A binder for this site on the DUF4351 domain-containing protein of Moorella thermoacetica faced a mixed chemical problem. The largely helical surface placed aromatic and aliphatic side chains, which favor burial, beside acidic and basic ones, which need water or a polar partner.

Target sequence: MDREKRQKGGKEFLRRCAEDIINSDLDLETKKTVLLRAEIFAGLVFDKKAIDLVFREVEQMLSIEESAGYQRIFEKGMEKGMEKGIEKGQQESLLDVTIRLLSKKFRKIPREYLARIKEQDVYVLQQIIDSIFDINDLKELEDYLQ

Starting 70-residue minibinder: SLLDAGVKILTEGMSKKEKKRIKKDAKEALYYYKNGKEGEAEKLVKKVAKKNKEAALIITNIAQIVAAAQ

Predicted structure:
Amino acid sequence: MDREKRQKGGKEFLRRCAEDIINSDLDLETKKTVLLRAEIFAGLVFDKKAIDLVFREVEQMLSIEESAGYQRIFEKGMEKGMEKGIEKGQQESLLDVTIRLLSKKFRKIPREYLARIKEQDVYVLQQIIDSIFDINDLKELEDYLQ
Amino acid sequence: SLLDAGVKILTEGMSKKEKKRIKKDAKEALYYYKNGKEGEAEKLVKKVAKKNKEAALIITNIAQIVAAAQ
């Protein structure tokens, strides 16, 4: 492929790479970092015009995601659980597993225990999961809950 | 090489162990993309994403940009 064809066809590849970043389920700050680094790397391969055209559009899309009009839509738990990164995502995953296991073992979990379980960090949730076969009564959760 | 440059740029700040793993997986993904084995590339990327979604995205971008340059 000659240089001009590569540069023109490269715009479509760059757009796909940038869209993969935007459409990922990573947090916004990580998306911005990966996008910046992808732009720098693409600069080794493609000319500035192609890069500016593709990445300027993509950055505008990210800015729209940050804008007031749509932030409420993307707050499907963000301010409550997802705002501070990987540890929150791990906590939410372990929380789902913990509730699923406890519900399977004990048909009904009182609302008060559910509320307290939802507040526990990764360490506590993991201890409950690891000990599930040793927990024979919901009152035993008092030994784990902070 | 261009792949090495991509790894250096996109994994800045990561540990030496993580960079090495990403480089290995990016080489494998690049092989699949170049040989029309997109299904195998997707399997690799999904496997990586189970442990590190950022790494999976980095691998995909490196492999696709390098493939486009060749």

All structures and outcomes here came from computational prediction, and none was measured experimentally.

The binder engaged the target mainly through its first and fourth helices. Each variant was built on the best design so far, called the working design, and compared with it.

## Variant 1: position 2

The first variant had glycine in place of Leu2, a first-helix residue resting against target Phe41 and Val45. It scored below the starting design. No reliable binding geometry emerged, plausibly because glycine offered no side chain to cover these nonpolar residues.

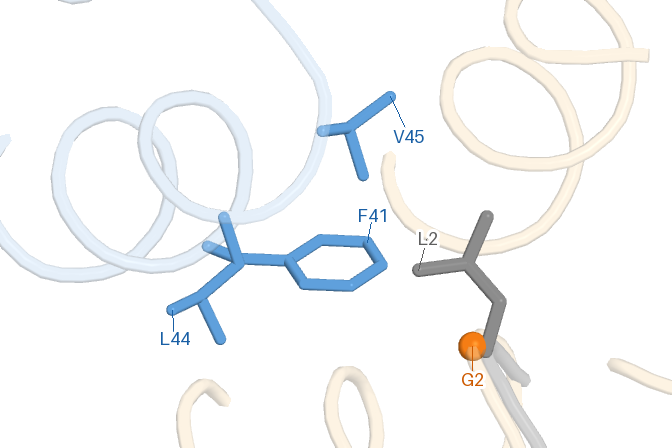
Glycine (orange) in place of binder Leu2 (gray), with target Phe41, Leu44 and Val45 (blue). Throughout, dashed lines are the polar contacts of just the one model drawn; a bond that most other predictions lack is treated as absent in the text.

## Variant 2: positions 54 and 65

The fourth helix received aspartate in place of Glu54, which touched target Leu26, Thr30 and Val34, and serine in place of Ile65, which touched target Phe41 and Val45. The pair was predicted to impair binding. The complex became uncertain, and although serine removed hydrophobic bulk, either substitution could have been responsible.

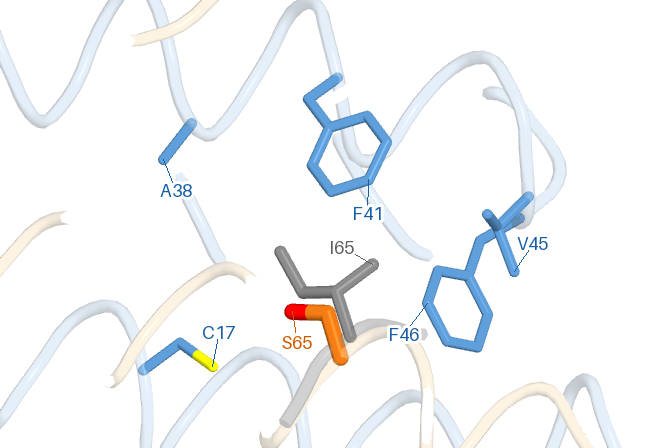
Serine in place of Ile65, overlaid on the earlier pose near target Phe41, Val45 and Phe46.

## Variant 3: position 54

Aspartate in place of Glu54 was next tested alone, opposite target Leu26, Thr30 and Val34. The predicted effect was negative, with no dependable placement of the binder. Aspartate kept the charge but lacked one methylene, suggesting that glutamate's reach mattered. The cost of Ser65 remained unknown.

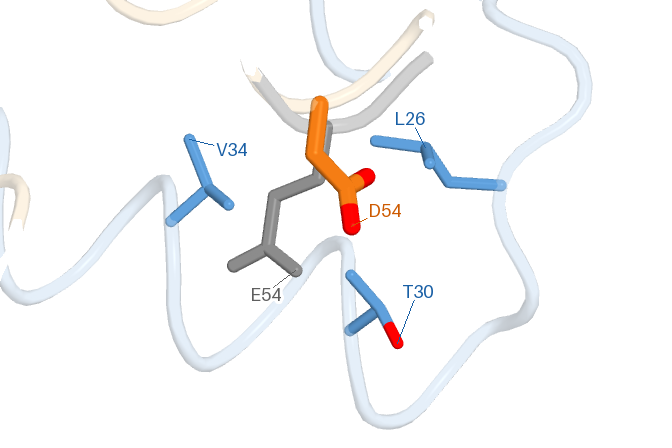
Aspartate in place of Glu54, with target Leu26, Thr30 and Val34.

## Variant 4: position 57

Arginine was put in place of Leu57, which lay against target Asp20 and Ile21. The modelled interface deteriorated, and the binder's position became doubtful. Although arginine might have paired with Asp20, a branched hydrocarbon probably suited Ile21 better.

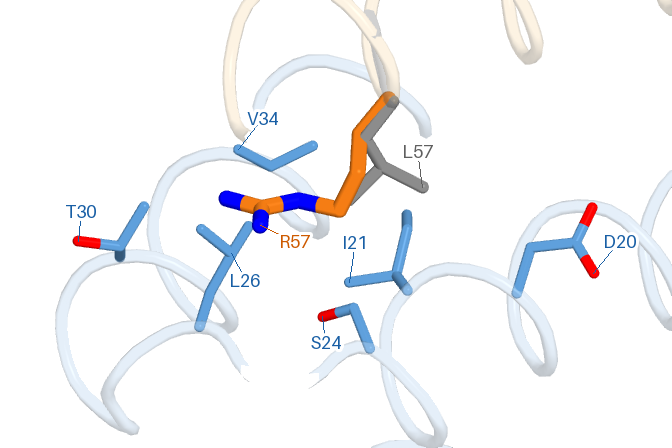
Arginine in place of Leu57, overlaid on the earlier pose near target Asp20, Ile21 and Val34.

## Variant 5: position 53

This variant carried tryptophan in place of Lys53, the salt-bridge partner of target Asp25. It was inferior by the score and yielded no trustworthy complex. A neutral indole could not form the ion pair, which may explain the decline.

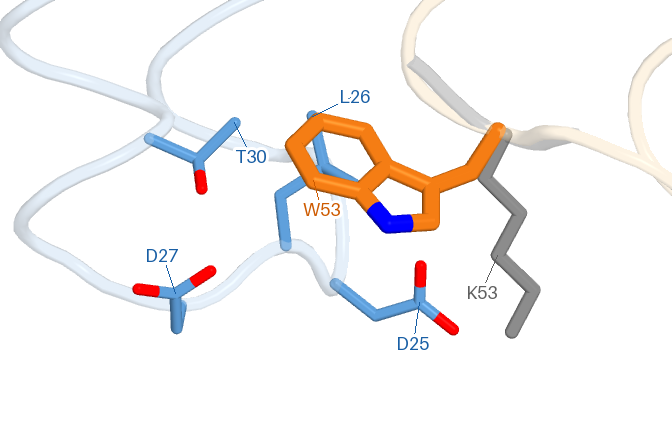
Tryptophan in place of Lys53, overlaid on the earlier pose near target Asp25 and Leu26.

## Variant 6: positions 66 and 69

Lysine in place of Val66, a contact of target Phe41, accompanied leucine in place of Ala69, a contact of target Val45. Together they scored below the working design. With the geometry unresolved, charge beside the aromatic ring and crowding at the helix end were both possible causes.

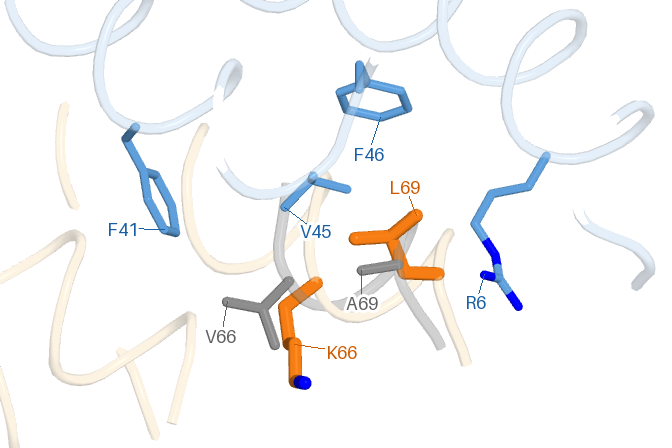
Lysine in place of Val66 and leucine in place of Ala69, overlaid on the earlier pose near target Phe41, Val45 and Phe46.

## Variant 7: position 6

The first helix received proline in place of Gly6, which only grazed target Phe41. Binding was predicted to suffer, and no convincing arrangement was found. Proline lacks a backbone amide hydrogen and may have distorted the helix, or its ring may have lacked room.

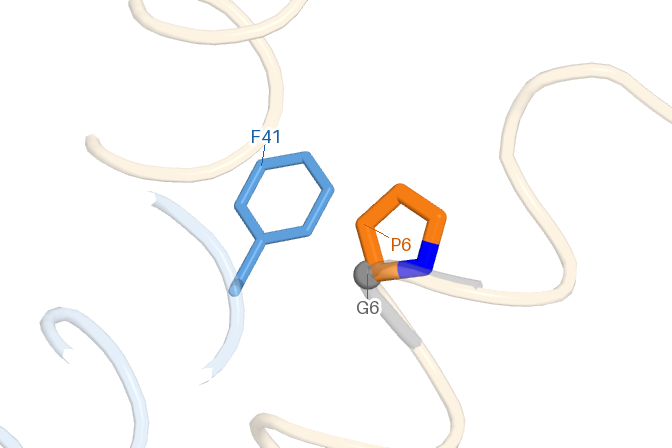
Proline in place of Gly6, beside target Phe41.

## Variant 8: positions 6 and 54

Tryptophan in place of Gly6, at the edge of target Phe41, was combined with valine in place of Glu54, opposite target Leu26, Thr30 and Val34. The predicted effect was negative. The docking was unreliable; tryptophan may have been too large or valine too short, but their effects were not separated.

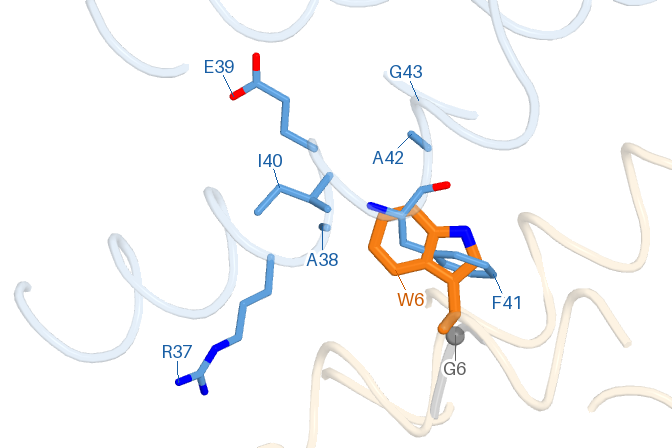
Tryptophan in place of Gly6, overlaid on the earlier pose near target Arg37, Ile40 and Phe41.

## Variant 9: positions 54 and 62

This variant had phenylalanine in place of Glu54, the contact of target Leu26, Thr30 and Val34, and tyrosine in place of Ile62, which brushed target Phe41. It scored below the working design, still the starting sequence. No credible complex showed which ring was at fault. If glutamate's length and flexibility together mattered, that would fit all three replacements at position 54.

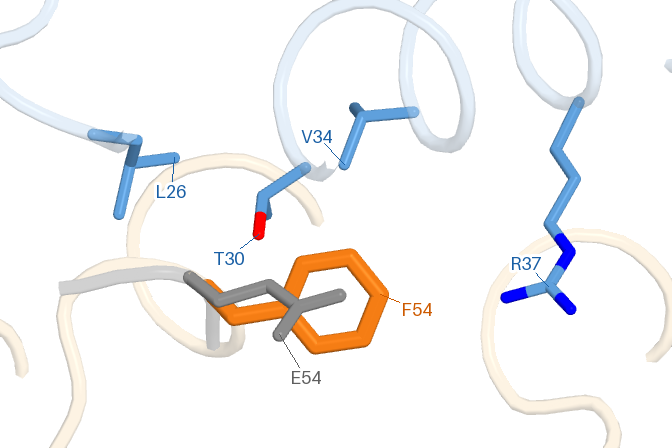
Phenylalanine in place of Glu54, overlaid on the earlier pose near target Leu26, Thr30, Val34 and Arg37.

## Variant 10: position 64

Arginine was introduced in place of Gln64, a fourth-helix residue touching target Cys17. The modelled interface improved, and this variant became the working design. Arg64 kept the Cys17 contact and formed a salt bridge with target Asp20, which apparently outweighed repulsion from nearby target Arg16.

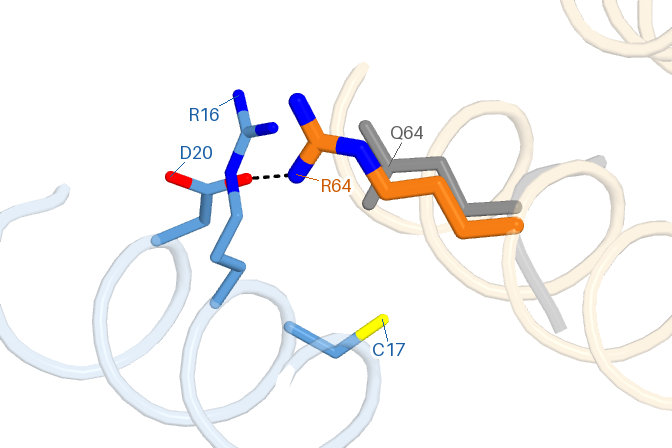
Arginine in place of Gln64, with target Arg16, Cys17 and Asp20.

## Variant 11: position 2

The next variant had arginine in place of Leu2, which covered target Phe41 and Val45. It was inferior by the score. Arg2 hardly reached Phe41 and left Val45, although binder Lys53 and Leu57 gained packing against target Asp25 and Leu26, respectively. Taken with the glycine result, this suggested a need for nonpolar bulk at position 2.

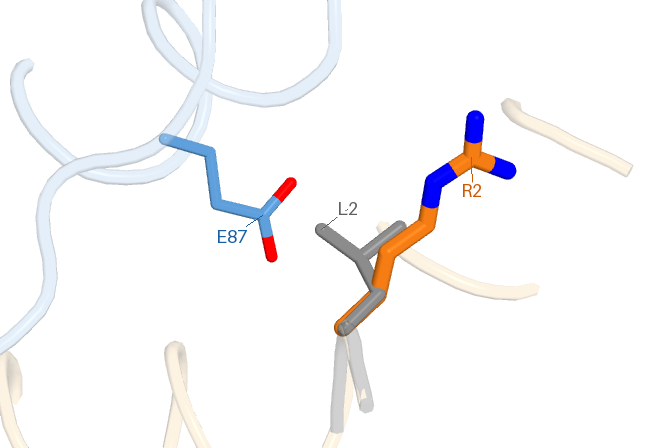
Arginine in place of Leu2, with the previous binder overlaid on the new pose, near target Glu87.

## Variant 12: positions 6 and 69

Alanine in place of Gly6, marginally touching target Phe41, came with phenylalanine in place of Ala69, against target Val45. The variant scored far below the working design and had no well-defined binding mode. Every enlargement at either position had accompanied a decline, hinting at limited space, though position 69 was never changed alone.

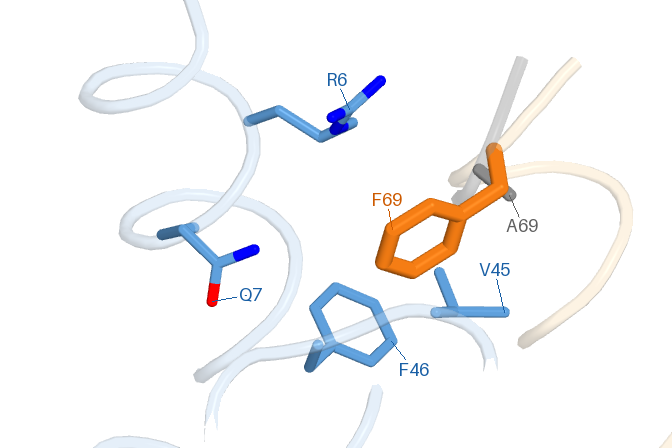
Phenylalanine in place of Ala69, overlaid on the earlier pose near target Arg6, Val45 and Phe46.

## Variant 13: position 10

Phenylalanine was put in place of Leu10, a first-helix residue contacting target Arg37, Ala38 and Phe41. The score was essentially unchanged, and the substitution was not retained. Phe10 touched the same residues and made a backbone hydrogen bond to Arg37, while binder Lys53 gained packing on target Asp25. Either hydrophobic side chain seemed to fit.

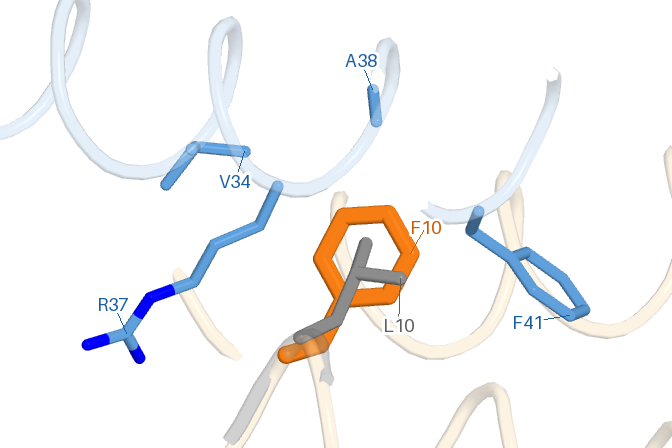
Phenylalanine in place of Leu10, with the previous binder overlaid on the new pose, near target Arg37, Ala38 and Phe41.

## Variant 14: position 37

A binder loop received methionine in place of Lys37, which had no persistent target contact. The substitution was predicted to improve binding and joined Arg64 in the working design. Met37 also stayed clear of the target, but binder Lys53 gained packing on target Asp25 and Leu26, and Leu57 on Leu26. Any benefit was presumably indirect.

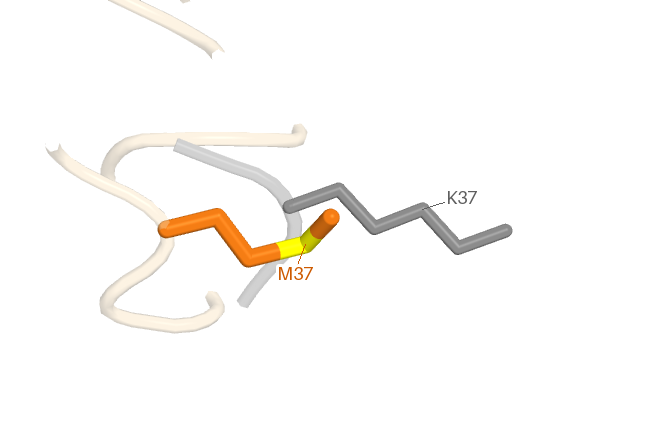
Methionine in place of binder Lys37, with no target residue close enough to draw.

## Variant 15: positions 10 and 68

Glutamate in place of Leu10, against target Arg37, Ala38 and Phe41, was paired with tyrosine in place of Ala68, against target Gly10, Phe13 and Phe46. The modelled interface deteriorated.

Both new residues kept those contacts, and Tyr68 hydrogen-bonded to the backbone of target Arg6. Binder Ile9, Glu54 and Ile65 gained packing, but Leu57 lost target Ser24 and Val34, and binder Glu38 lost its salt bridge to target Arg16. Partial burial of a carboxylate or displacement by tyrosine could have been the cause.

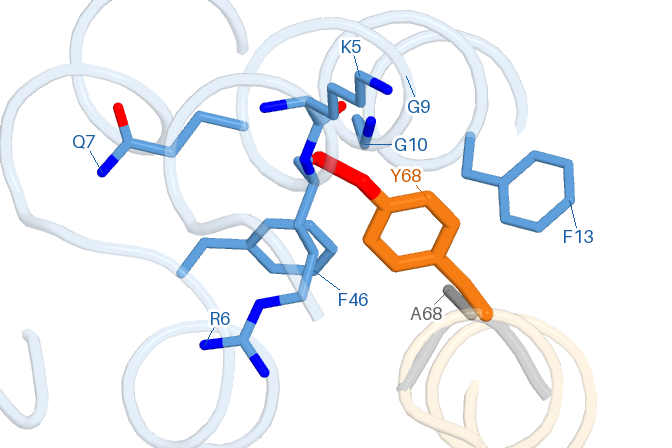
Tyrosine in place of Ala68, with the previous binder overlaid on the new pose, near target Arg6, Gly10, Phe13 and Phe46.

## Variant 16: positions 10 and 61

Phenylalanine in place of Leu10, opposite target Arg37, Ala38 and Phe41, returned alongside leucine in place of Asn61, which lightly touched target Cys17, Asp20, Ile21, Val34 and Ala38. The variant was superior by the score, and both substitutions were carried forward.

Phe10 behaved as before, while Leu61 settled against Cys17 and Ile21. Binder Ile65 gained target Phe13 and Val45, and Leu2 gained target Leu44, although the Glu38 salt bridge and some packing by binder Lys53 and Leu57 disappeared. Since Phe10 alone had been neutral in an earlier background, replacing a polar amide in nonpolar surroundings was the likelier benefit, though Leu61 was never tested alone.

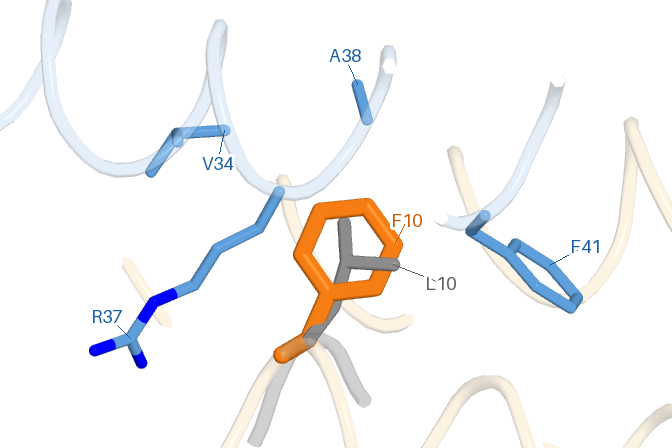
Phenylalanine in place of Leu10, with target Val34, Arg37, Ala38 and Phe41.

## Variant 17: positions 16 and 21

The binder's second helix received glutamate in place of Lys16 and leucine in place of Arg21, neither of which regularly touched the target. The predicted effect was negligible, and the working design stood. The new residues also lay outside the interface, which probably explained the indifference to charge.

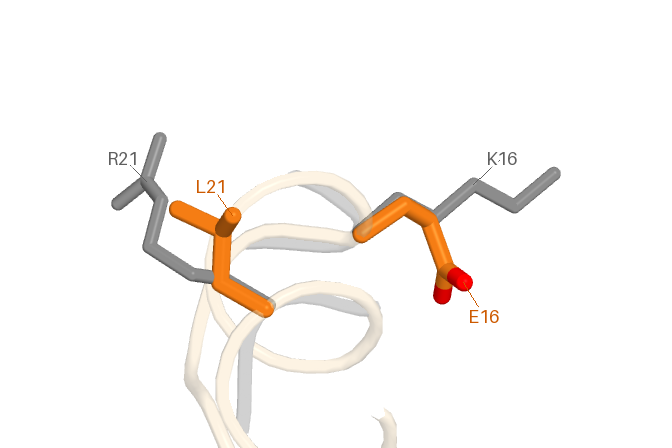
Glutamate in place of binder Lys16 and leucine in place of binder Arg21, with no target residue close enough to draw.

## Variant 18: positions 8 and 60

Alanine in place of Lys8 in the first helix accompanied serine in place of Thr60 in the fourth; neither original residue had a lasting target contact. The variant scored above the working design and replaced it. Neither new residue engaged the target, and binder Phe10 and Glu12 lost backbone hydrogen bonds to target Arg37, so the contacts did not explain the gain.

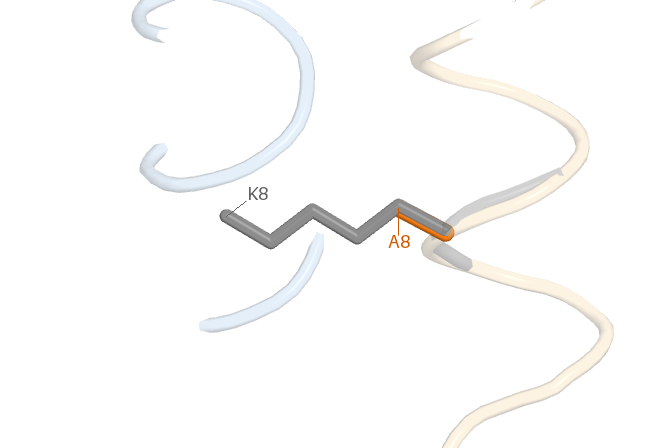
Alanine in place of Lys8, with the previous binder overlaid on the new pose and no target residue close enough to draw.

## The resulting design

Variant 18 was the best overall, scoring far above the start with a confidently predicted interface. It carried Ala8, Phe10, Met37, Ser60, Leu61 and Arg64.

Final sequence: SLLDAGVAIFTEGMSKKEKKRIKKDAKEALYYYKNGMEGEAEKLVKKVAKKNKEAALIISLIARIVAAAQ

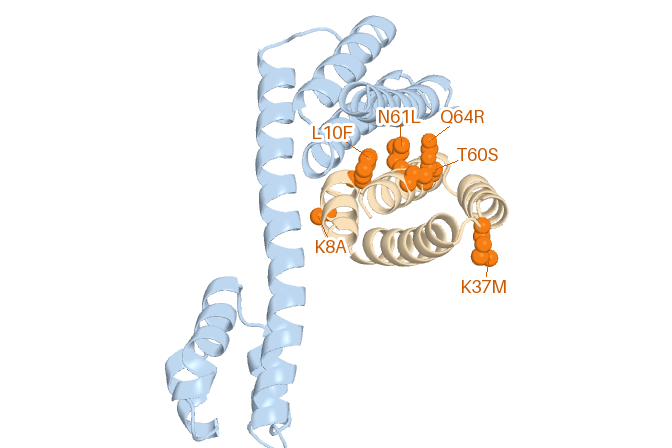
The final complex, with the target pale blue, the binder pale orange and the substituted side chains as orange spheres.

The predictions favored a hydrophobic core around target Phe41, supplied by binder Leu2, Ile9, Phe10, Ile65 and Val66, with leucine also acceptable at position 10. Binder Leu57 and Leu61 extended this nonpolar cover to target Ile21, and Leu61 to Cys17. Around it, the preferred design paired binder Lys53 with target Asp25, Arg64 with Asp20 and Glu12 with Arg37, and kept glutamate at position 54 against target Thr30.

The predictions disfavored glycine or arginine at binder position 2, proline at 6, tryptophan at 53, aspartate at 54 and arginine at 57. More tentatively, because the evidence came largely from paired substitutions, they favored small residues at 6, 68 and 69 and uncharged ones at 10 and 66.